User: What surface does this minibinder cover on Mycobacterium tuberculosis nicotinamidase/pyrazinamidase?

Target: MRALIIVDVQNDFCEGGSLAVTGGAALARAISDYLAEAADYHHVVATKDFHIDPGDHFSGTPDYSSSWPPHCVSGTPGADFHPSLDTSAIEAVFYKGAYTGAYSGFEGVDENGTPLLNWLRQRGVDEVDVVGIATDHCVRQTAEDAVRNGLATRVLVDLTAGVSADTTVAALEEMRTASVELVCSS

Starting binder: RRRPRYTFDELLAMLREFARELGVEMTEADAREVLAEVLGSGSGEYDLVQVDTVFALVIVEFRRRERRRQ

Modelled complex:
């Protein structure tokens, strides 16, 4: 079976947020339109960055590699899905980073504590498409972990948003080397 | 629909500017060929919102082709 994984389409990663990625709001709409018009998945899930006390992951002087400004803090609007994302098809949400700096959606657990990989395997999922924010960070790490765990993995590149051109190019090269299939949704 | 629509030639011009900003030299012919491969066609209109990530994929594919020529 094939699942869609929607990575971290949250207010703090979109325009106006504390760690905004250019194009995030438009991406939320594009994913919603894709789900309405073209998507044909057995399952649709989402991940959320959701920090309570992630330690040195937050910094007042971030290096933007291993430390970041505060973002996606539990109980704040920044942690909410962007309002242009239509959540009606999302069956489960996987929360990551309560007490750590978590990047991969496979570090996440649902409301019952079920890890994403277990949730997918219990439903016979062996193929995944990955979309969301950011191409060069959480999307990349989620896609690479999916491959490492034996899932046939595609990233729908035109349904991701990257932090910068250089890091996006590097991330796409890395994902291809890791056997992630890179395609456009159209 | 609220998505931007682009012609192939509009995307080609935008791609060439994207490549220039990254210091990647692409002839018009190479840009046209690789863009068409990534998009699956070389004509018509495209509903693309995240054009920068698509252009990044074109750069990745162009560099792969260049390595094979050498």
């Amino acid at each position: 079976m094939r699942a869609l994984i929607i990575v971290d389409v949250q207010n703090d990663f979109c325009e106006g947020g504390s760690l905004a990625v250019t194009g995030g709001a438009a991406l939320a709409r594009a994913i919603s339109d894709y789900l309405a018009e073209a998507a044909d998945y057995h399952h649709v899930v989402a991940t959320k960055d959701f920090h309570i006390d992630p330690g040195d992951h937050f910094s007042g002087t971030p290096d933007y590699s291993s430390s970041w400004p505060p973002h996606c803090v539990s109980g704040t609007p920044g942690a909410d899905f962007h309002p242009s994302l239509d959540t009606s098809a999302i069956e489960a949400v996987f929360y990551k980073g309560a007490y750590t700096g978590a990047y991969s959606g496979f570090e996440g657990v649902d409301e019952n504590g079920t890890p994403l990989l277990n949730w997918l395997r219990q439903r016979g999922v062996d193929e995944v498409d990955v979309v969301g924010i950011a191409t060069d960070h959480c999307v990349r790490q989620t896609a690479e972990d999916a491959v490492r765990n034996g899932l046939a993995t595609r990233v729908l590149v035109d349904l991701t948003a990257g932090v910068s051109a250089d890091t996006t190019v590097a991330a796409l090269e890395e994902m291809r080397t890791a056997s992630v299939e890179l395609v456009c949704s159209s | 629909r609220r998505r931007p629509r682009y012609t192939f030639d509009e995307l080609l011009a935008m791609l060439r500017e994207f490549a220039r900003e990254l210091g990647v030299e692409m002839t018009e012919a190479d840009a046209r060929e690789v863009l068409a491969e990534v998009l699956g066609s070389g004509s018509g209109e495209y509903d693309l919102v995240q054009v920068d990530t698509v252009f990044a994929l074109v750069i990745v594919e162009f560099r792969r082709r260049e390595r094979r020529r050498q």

Advisor: It covers a largely nonpolar patch of helices, loops and strand, including target Ala26, Ala30, Val157, Val169 and Leu182, bordered by Glu173 and Arg176. The binder's third helix and the preceding loop supply most contacts. All structures and binding effects here are computed from a model's assessment of the interface, not measured.

User: Binder Leu48 grazes target Asp158, Gln50 hydrogen-bonds to target Gly23's backbone, and Ala56 meets target Thr168 and Val169. Is a variant with Leu48 to Gly, Gln50 to Arg and Ala56 to Val worth pursuing?

Advisor: No, predicted binding is far worse, with no reliable placement of the binder. Loop flexibility or crowding could be responsible.

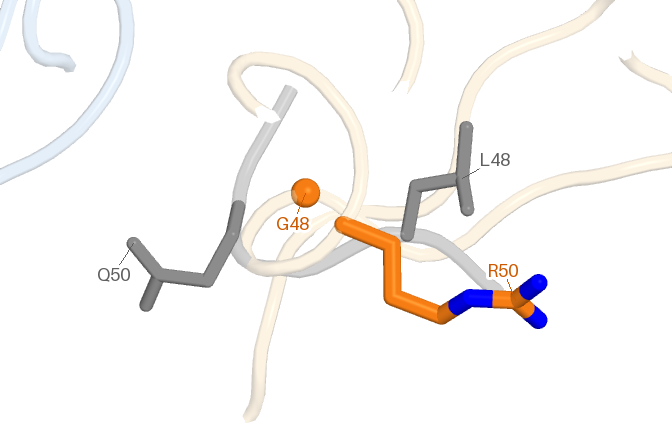
Gln50 to Arg and Leu48 to Gly, with the old binder overlaid on the new pose: old side chains are gray, new ones orange, and target residues, otherwise blue, are out of range. Throughout, dashed lines are the polar contacts of just the one model drawn; the text counts only contacts that most of the models share.

User: Binder Thr53 hydrogen-bonds to target Val157's backbone, and Val60 touches target Val169, Leu172 and Glu173. Is binding worse or better with Gln50 to His, Thr53 to His and Val60 to Tyr?

Advisor: Far worse, by prediction. No dependable complex emerges, perhaps because the rings overfill spaces suited to smaller residues.

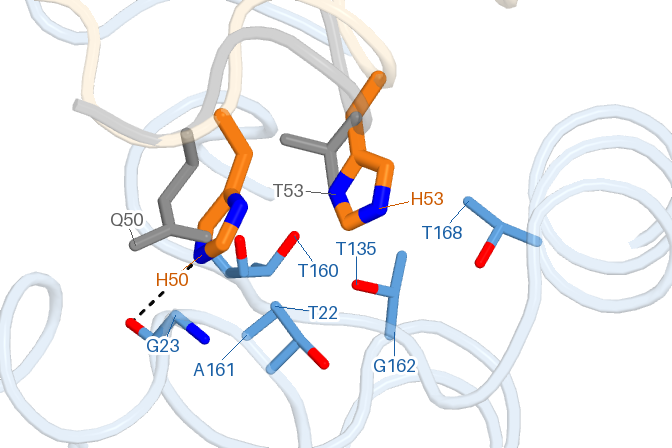
Thr53 to His and Gln50 to His near target Gly23, Thr135 and Ala161.

User: Explain what Leu22 to Lys and Val38 to Trp do. The leucine contacts target Ala165, and the valine brushes target Cys184.

Advisor: They greatly impair modelled binding and leave the docking uncertain. Either the charge or the bulk may disturb the binder's helices.

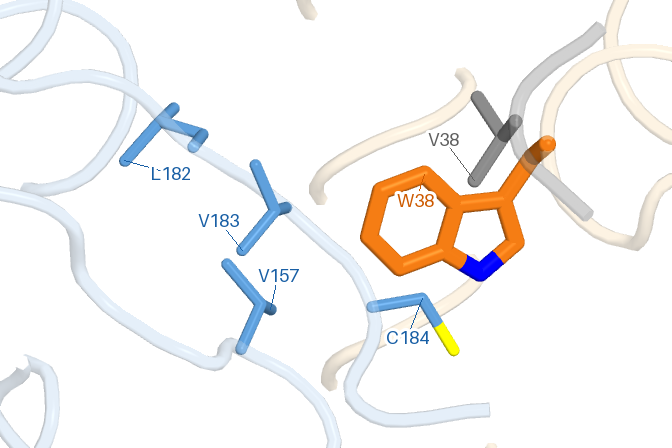
Val38 to Trp near target Val157, Leu182 and Cys184.

User: Gln50 also rests against target Leu27 and Asp158, while binder Arg67 hardly reaches target Glu173. Is Gln50 to Tyr with Arg67 to Trp worth pursuing?

Advisor: No, this variant is expected to bind far worse. Without a trustworthy pose, contacts cannot explain why.

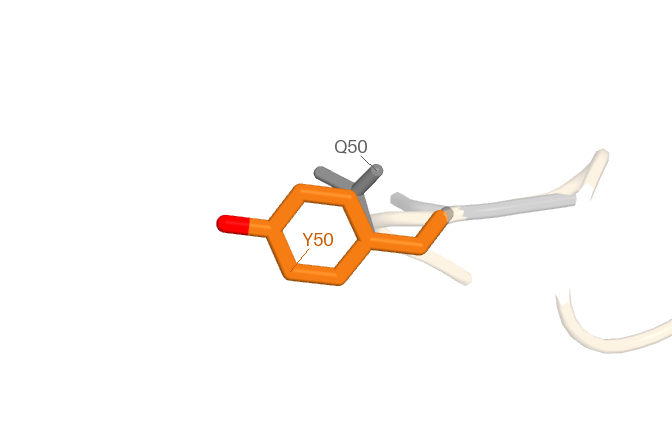
Gln50 to Tyr, with the old binder overlaid on the new pose.

User: Binder Val58 has no steady target contact. Is binding worse or better with Gln50 to His and Val58 to Ile?

Advisor: Neither; the prediction is about the same, so the start remains the running best. His50 hydrogen-bonds to target Thr22's backbone and touches Gly23 and Ala161, plausibly replacing what glutamine offers. This casts suspicion on His53 or Tyr60 in the earlier histidine variant.

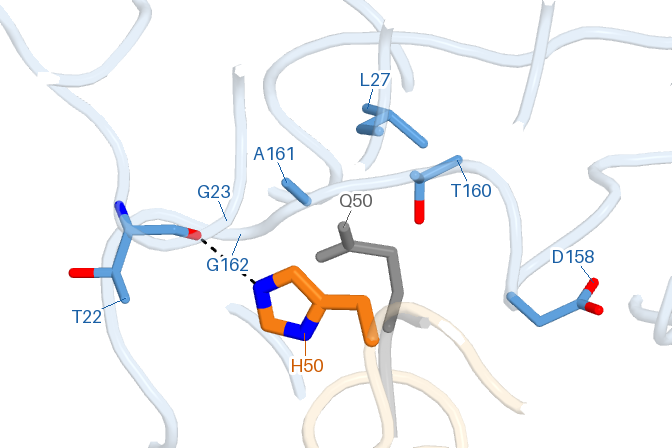
Gln50 to His near target Thr22, Gly23 and Ala161.

User: Binder Val49 sits in the loop against target Ala26 and Ala30. What do Leu22 to Gln and Val49 to Pro do?

Advisor: They greatly enhance predicted binding, giving a new running best. Gln22 still touches target Ala165, while Pro49 meets target Ala30, Asp158 and Leu159. Binder Gln50 gains a backbone-to-backbone hydrogen bond with target Asp158. Proline restricts backbone motion and may hold the loop in a suitable shape, though neither edit is tested alone.

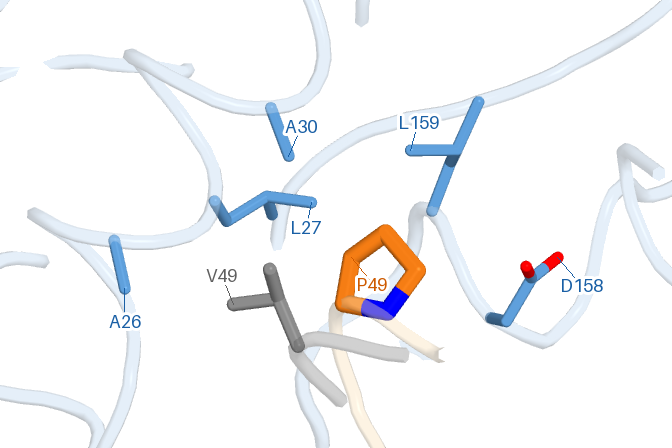
Val49 to Pro near target Ala30, Asp158 and Leu159.

User: Binder Leu57 lies against target Val157 and Leu182, and Arg63 forms a salt bridge with target Glu173. Are Leu48 to His, Leu57 to Lys and Arg63 to Met worth pursuing?

Advisor: No, computed binding is far worse, and the binder finds no convincing position. Putting charge on a nonpolar patch while removing a salt bridge is a likely cause.

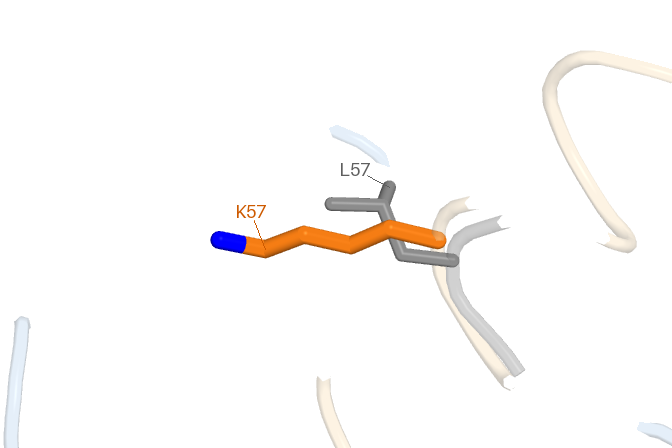
Leu57 to Lys, with the old binder overlaid on the new pose.

User: Binder Arg3 lacks a steady partner, while Gln50 and Thr53 hydrogen-bond to target backbone. Is binding worse or better with Arg3 to Leu, Gln50 to Val and Thr53 to Gln?

Advisor: Worse, in the model. Leu3 reaches target Ala26 and Ala30, and Gln53 hydrogen-bonds to target Thr135, Thr160 and Gly162. However, Val50 keeps only a contact with target Gly23, and binder Val54 and Ala56 lose some packing. Those losses may outweigh the gains in this setting.

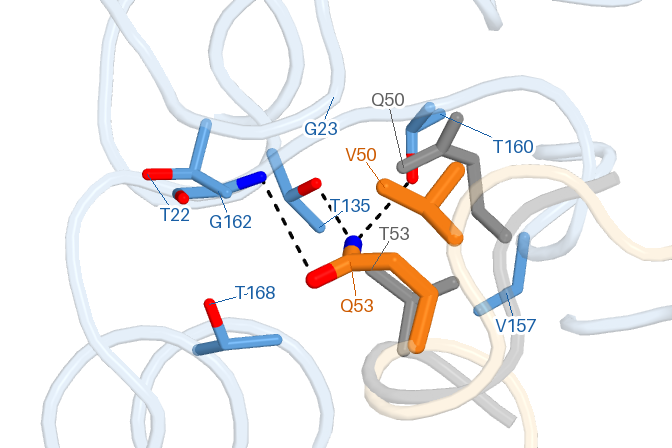
Thr53 to Gln and Gln50 to Val near target Gly23, Thr135 and Thr160.

User: Binder Glu21 makes no lasting contact, Thr53 touches target Val157, and Arg64 sits near target Arg176. Explain the effect of Glu21 to Lys, Thr53 to Gln and Arg64 to Ala.

Advisor: They enhance predicted binding, and all three join the running best. Gln53 hydrogen-bonds to target Thr135 and the Gly162 backbone, while Ala64 removes a positive charge beside target Arg176. Longer polar reach and less repulsion could both help, although binder Arg67 and Arg68 now approach that arginine.

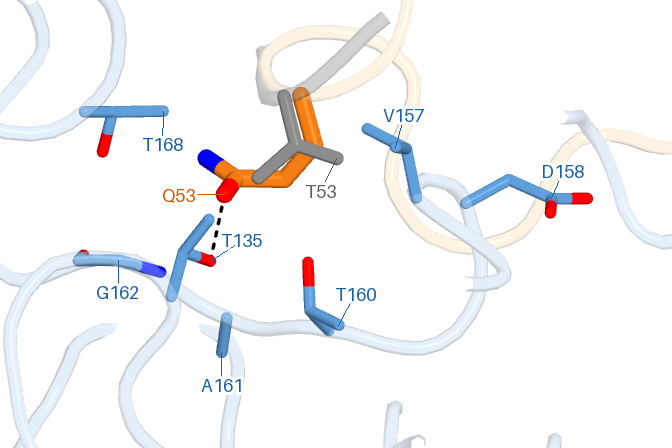
Thr53 to Gln near target Thr135, Thr160 and Gly162.

User: Is Leu57 to Met, at the contact with target Val157 and Leu182, worth pursuing?

Advisor: No, predicted binding is slightly worse. Met57 keeps both partners and adds target Val183, so contacts do not explain the dip. Branched leucine may fit better than flexible methionine.

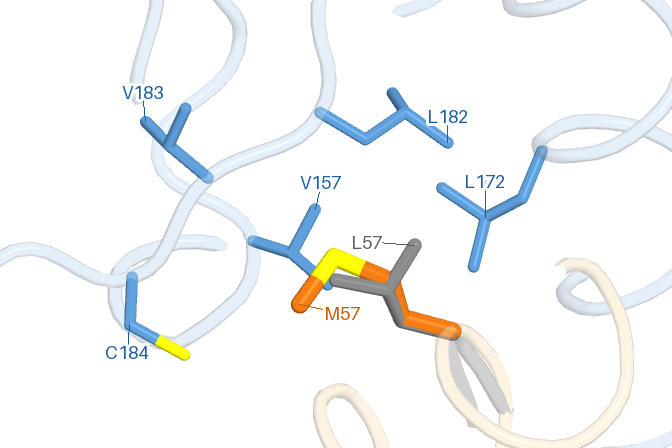
Leu57 to Met near target Val157, Leu182 and Val183.

User: Neither Arg3 nor Val51 steadily touches the target. Is binding worse or better with Arg3 to Leu and Val51 to Pro?

Advisor: Slightly better, as modelled, and both carry forward. Leu3 covers target Ala26, Arg29 and Ala30, probably burying nonpolar surface. Pro51 has no steady partner but may reshape the start of the third helix, as neighboring Gln50 loses its hydrogen bond to target Gly23.

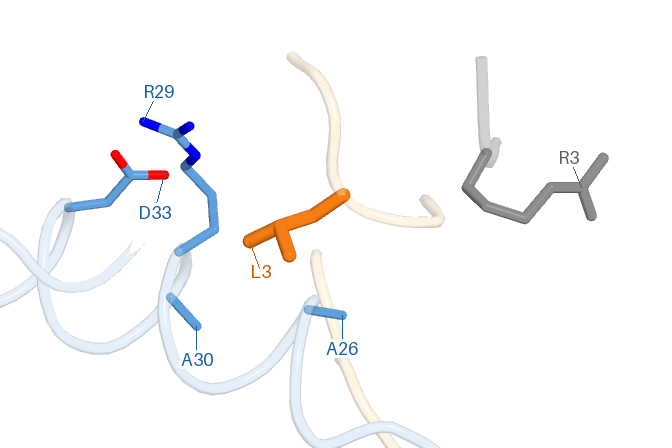
Arg3 to Leu near target Ala26, Arg29 and Ala30, with the old binder overlaid on the new pose.

User: Gln50 now hydrogen-bonds to the backbones of target Thr22 and Gly162 and touches Ala161. What does Gln50 to Val do alone?

Advisor: It enhances computed binding, making this the running best. Val50 rests on target Gly23, and binder Val54 gains contact with target Asp158. The earlier, poorer Val50 variant differs only in lacking Lys21, Pro51 and Ala64, so valine's benefit may depend on context, perhaps the adjacent proline.

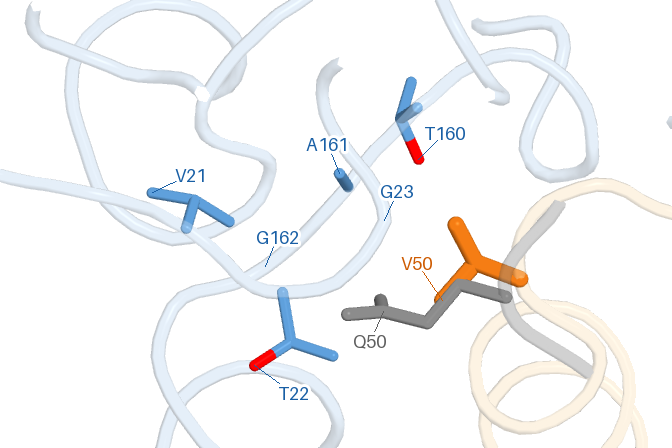
Gln50 to Val near target Thr22, Gly23 and Ala161.

User: Binder Ala31 has no regular partner, Arg63 pairs with target Glu173, and Arg68 lies near target Arg176. Are Ala31 to Arg, Arg63 to Leu and Arg68 to Ala worth pursuing?

Advisor: Not for binding; the prediction is essentially unchanged, and the running best stands. Leu63 gives up the salt bridge while Ala68 removes a repulsion, and these may cancel.

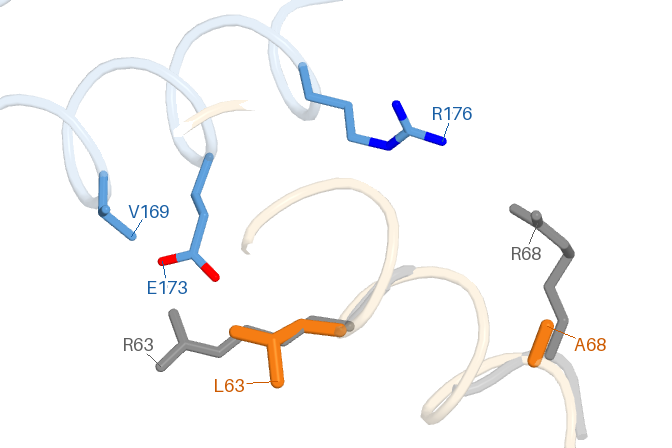
Arg63 to Leu and Arg68 to Ala with target Val169, Glu173 and Arg176.

User: Binder Leu3 covers target Ala26, Arg29 and Ala30; Gln53 hydrogen-bonds to target Thr135, Thr160 and Gly162; Glu61 pairs with target Arg176. Is binding worse or better with Leu3 to Ile, Gln53 to His and Glu61 to Gln?

Advisor: Worse, by prediction, so none is kept. Ile3 loses target Ala26, His53 loses the hydrogen bond to target Thr160, and the salt bridges from binder positions 61 and 63 disappear. Any of these could contribute.

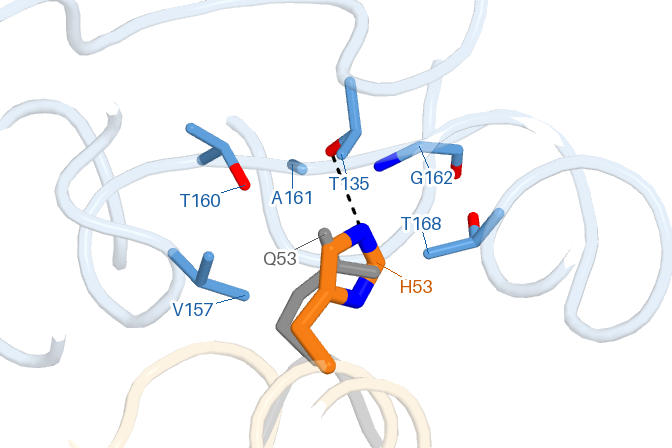
Gln53 to His near target Thr135, Thr160 and Gly162.

User: Which design is best overall?

Advisor: The variant carrying Leu3, Lys21, Gln22, Pro49, Val50, Pro51, Gln53 and Ala64. Its interface is confidently modelled, and its predicted binding is far better than the start's.

Final binder: RRLPRYTFDELLAMLREFARKQGVEMTEADAREVLAEVLGSGSGEYDLPVPDQVFALVIVEFRARERRRQ

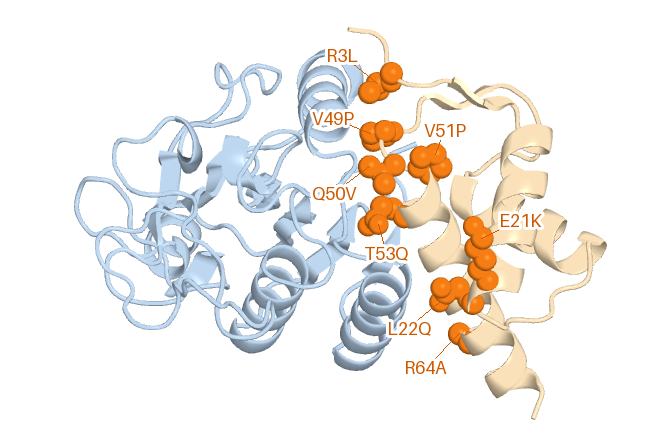
The final complex, with the target pale blue, the binder pale orange and side chains that differ from the start as orange spheres.

User: What does this target want from a binder?

Advisor: The predictions favor nonpolar packing around a polar anchor. Binder Leu3 and Pro49 cover target Ala26 and Ala30, Val50 meets target Gly23 with Pro51 alongside, Leu57 covers target Val157 and Leu182, and Val60 meets target Leu172. Gln53 supplies hydrogen bonds to target Thr135, Thr160 and Gly162. Glu61 and Arg63 complement target Arg176 and Glu173, though Arg63 appears replaceable.

The predictions argue against lysine, and mildly methionine, at binder position 57, rings at 53 or 60, and positive charge at 64. Most of these preferences are inferred from combined edits; only Val50 and Met57 are tested alone.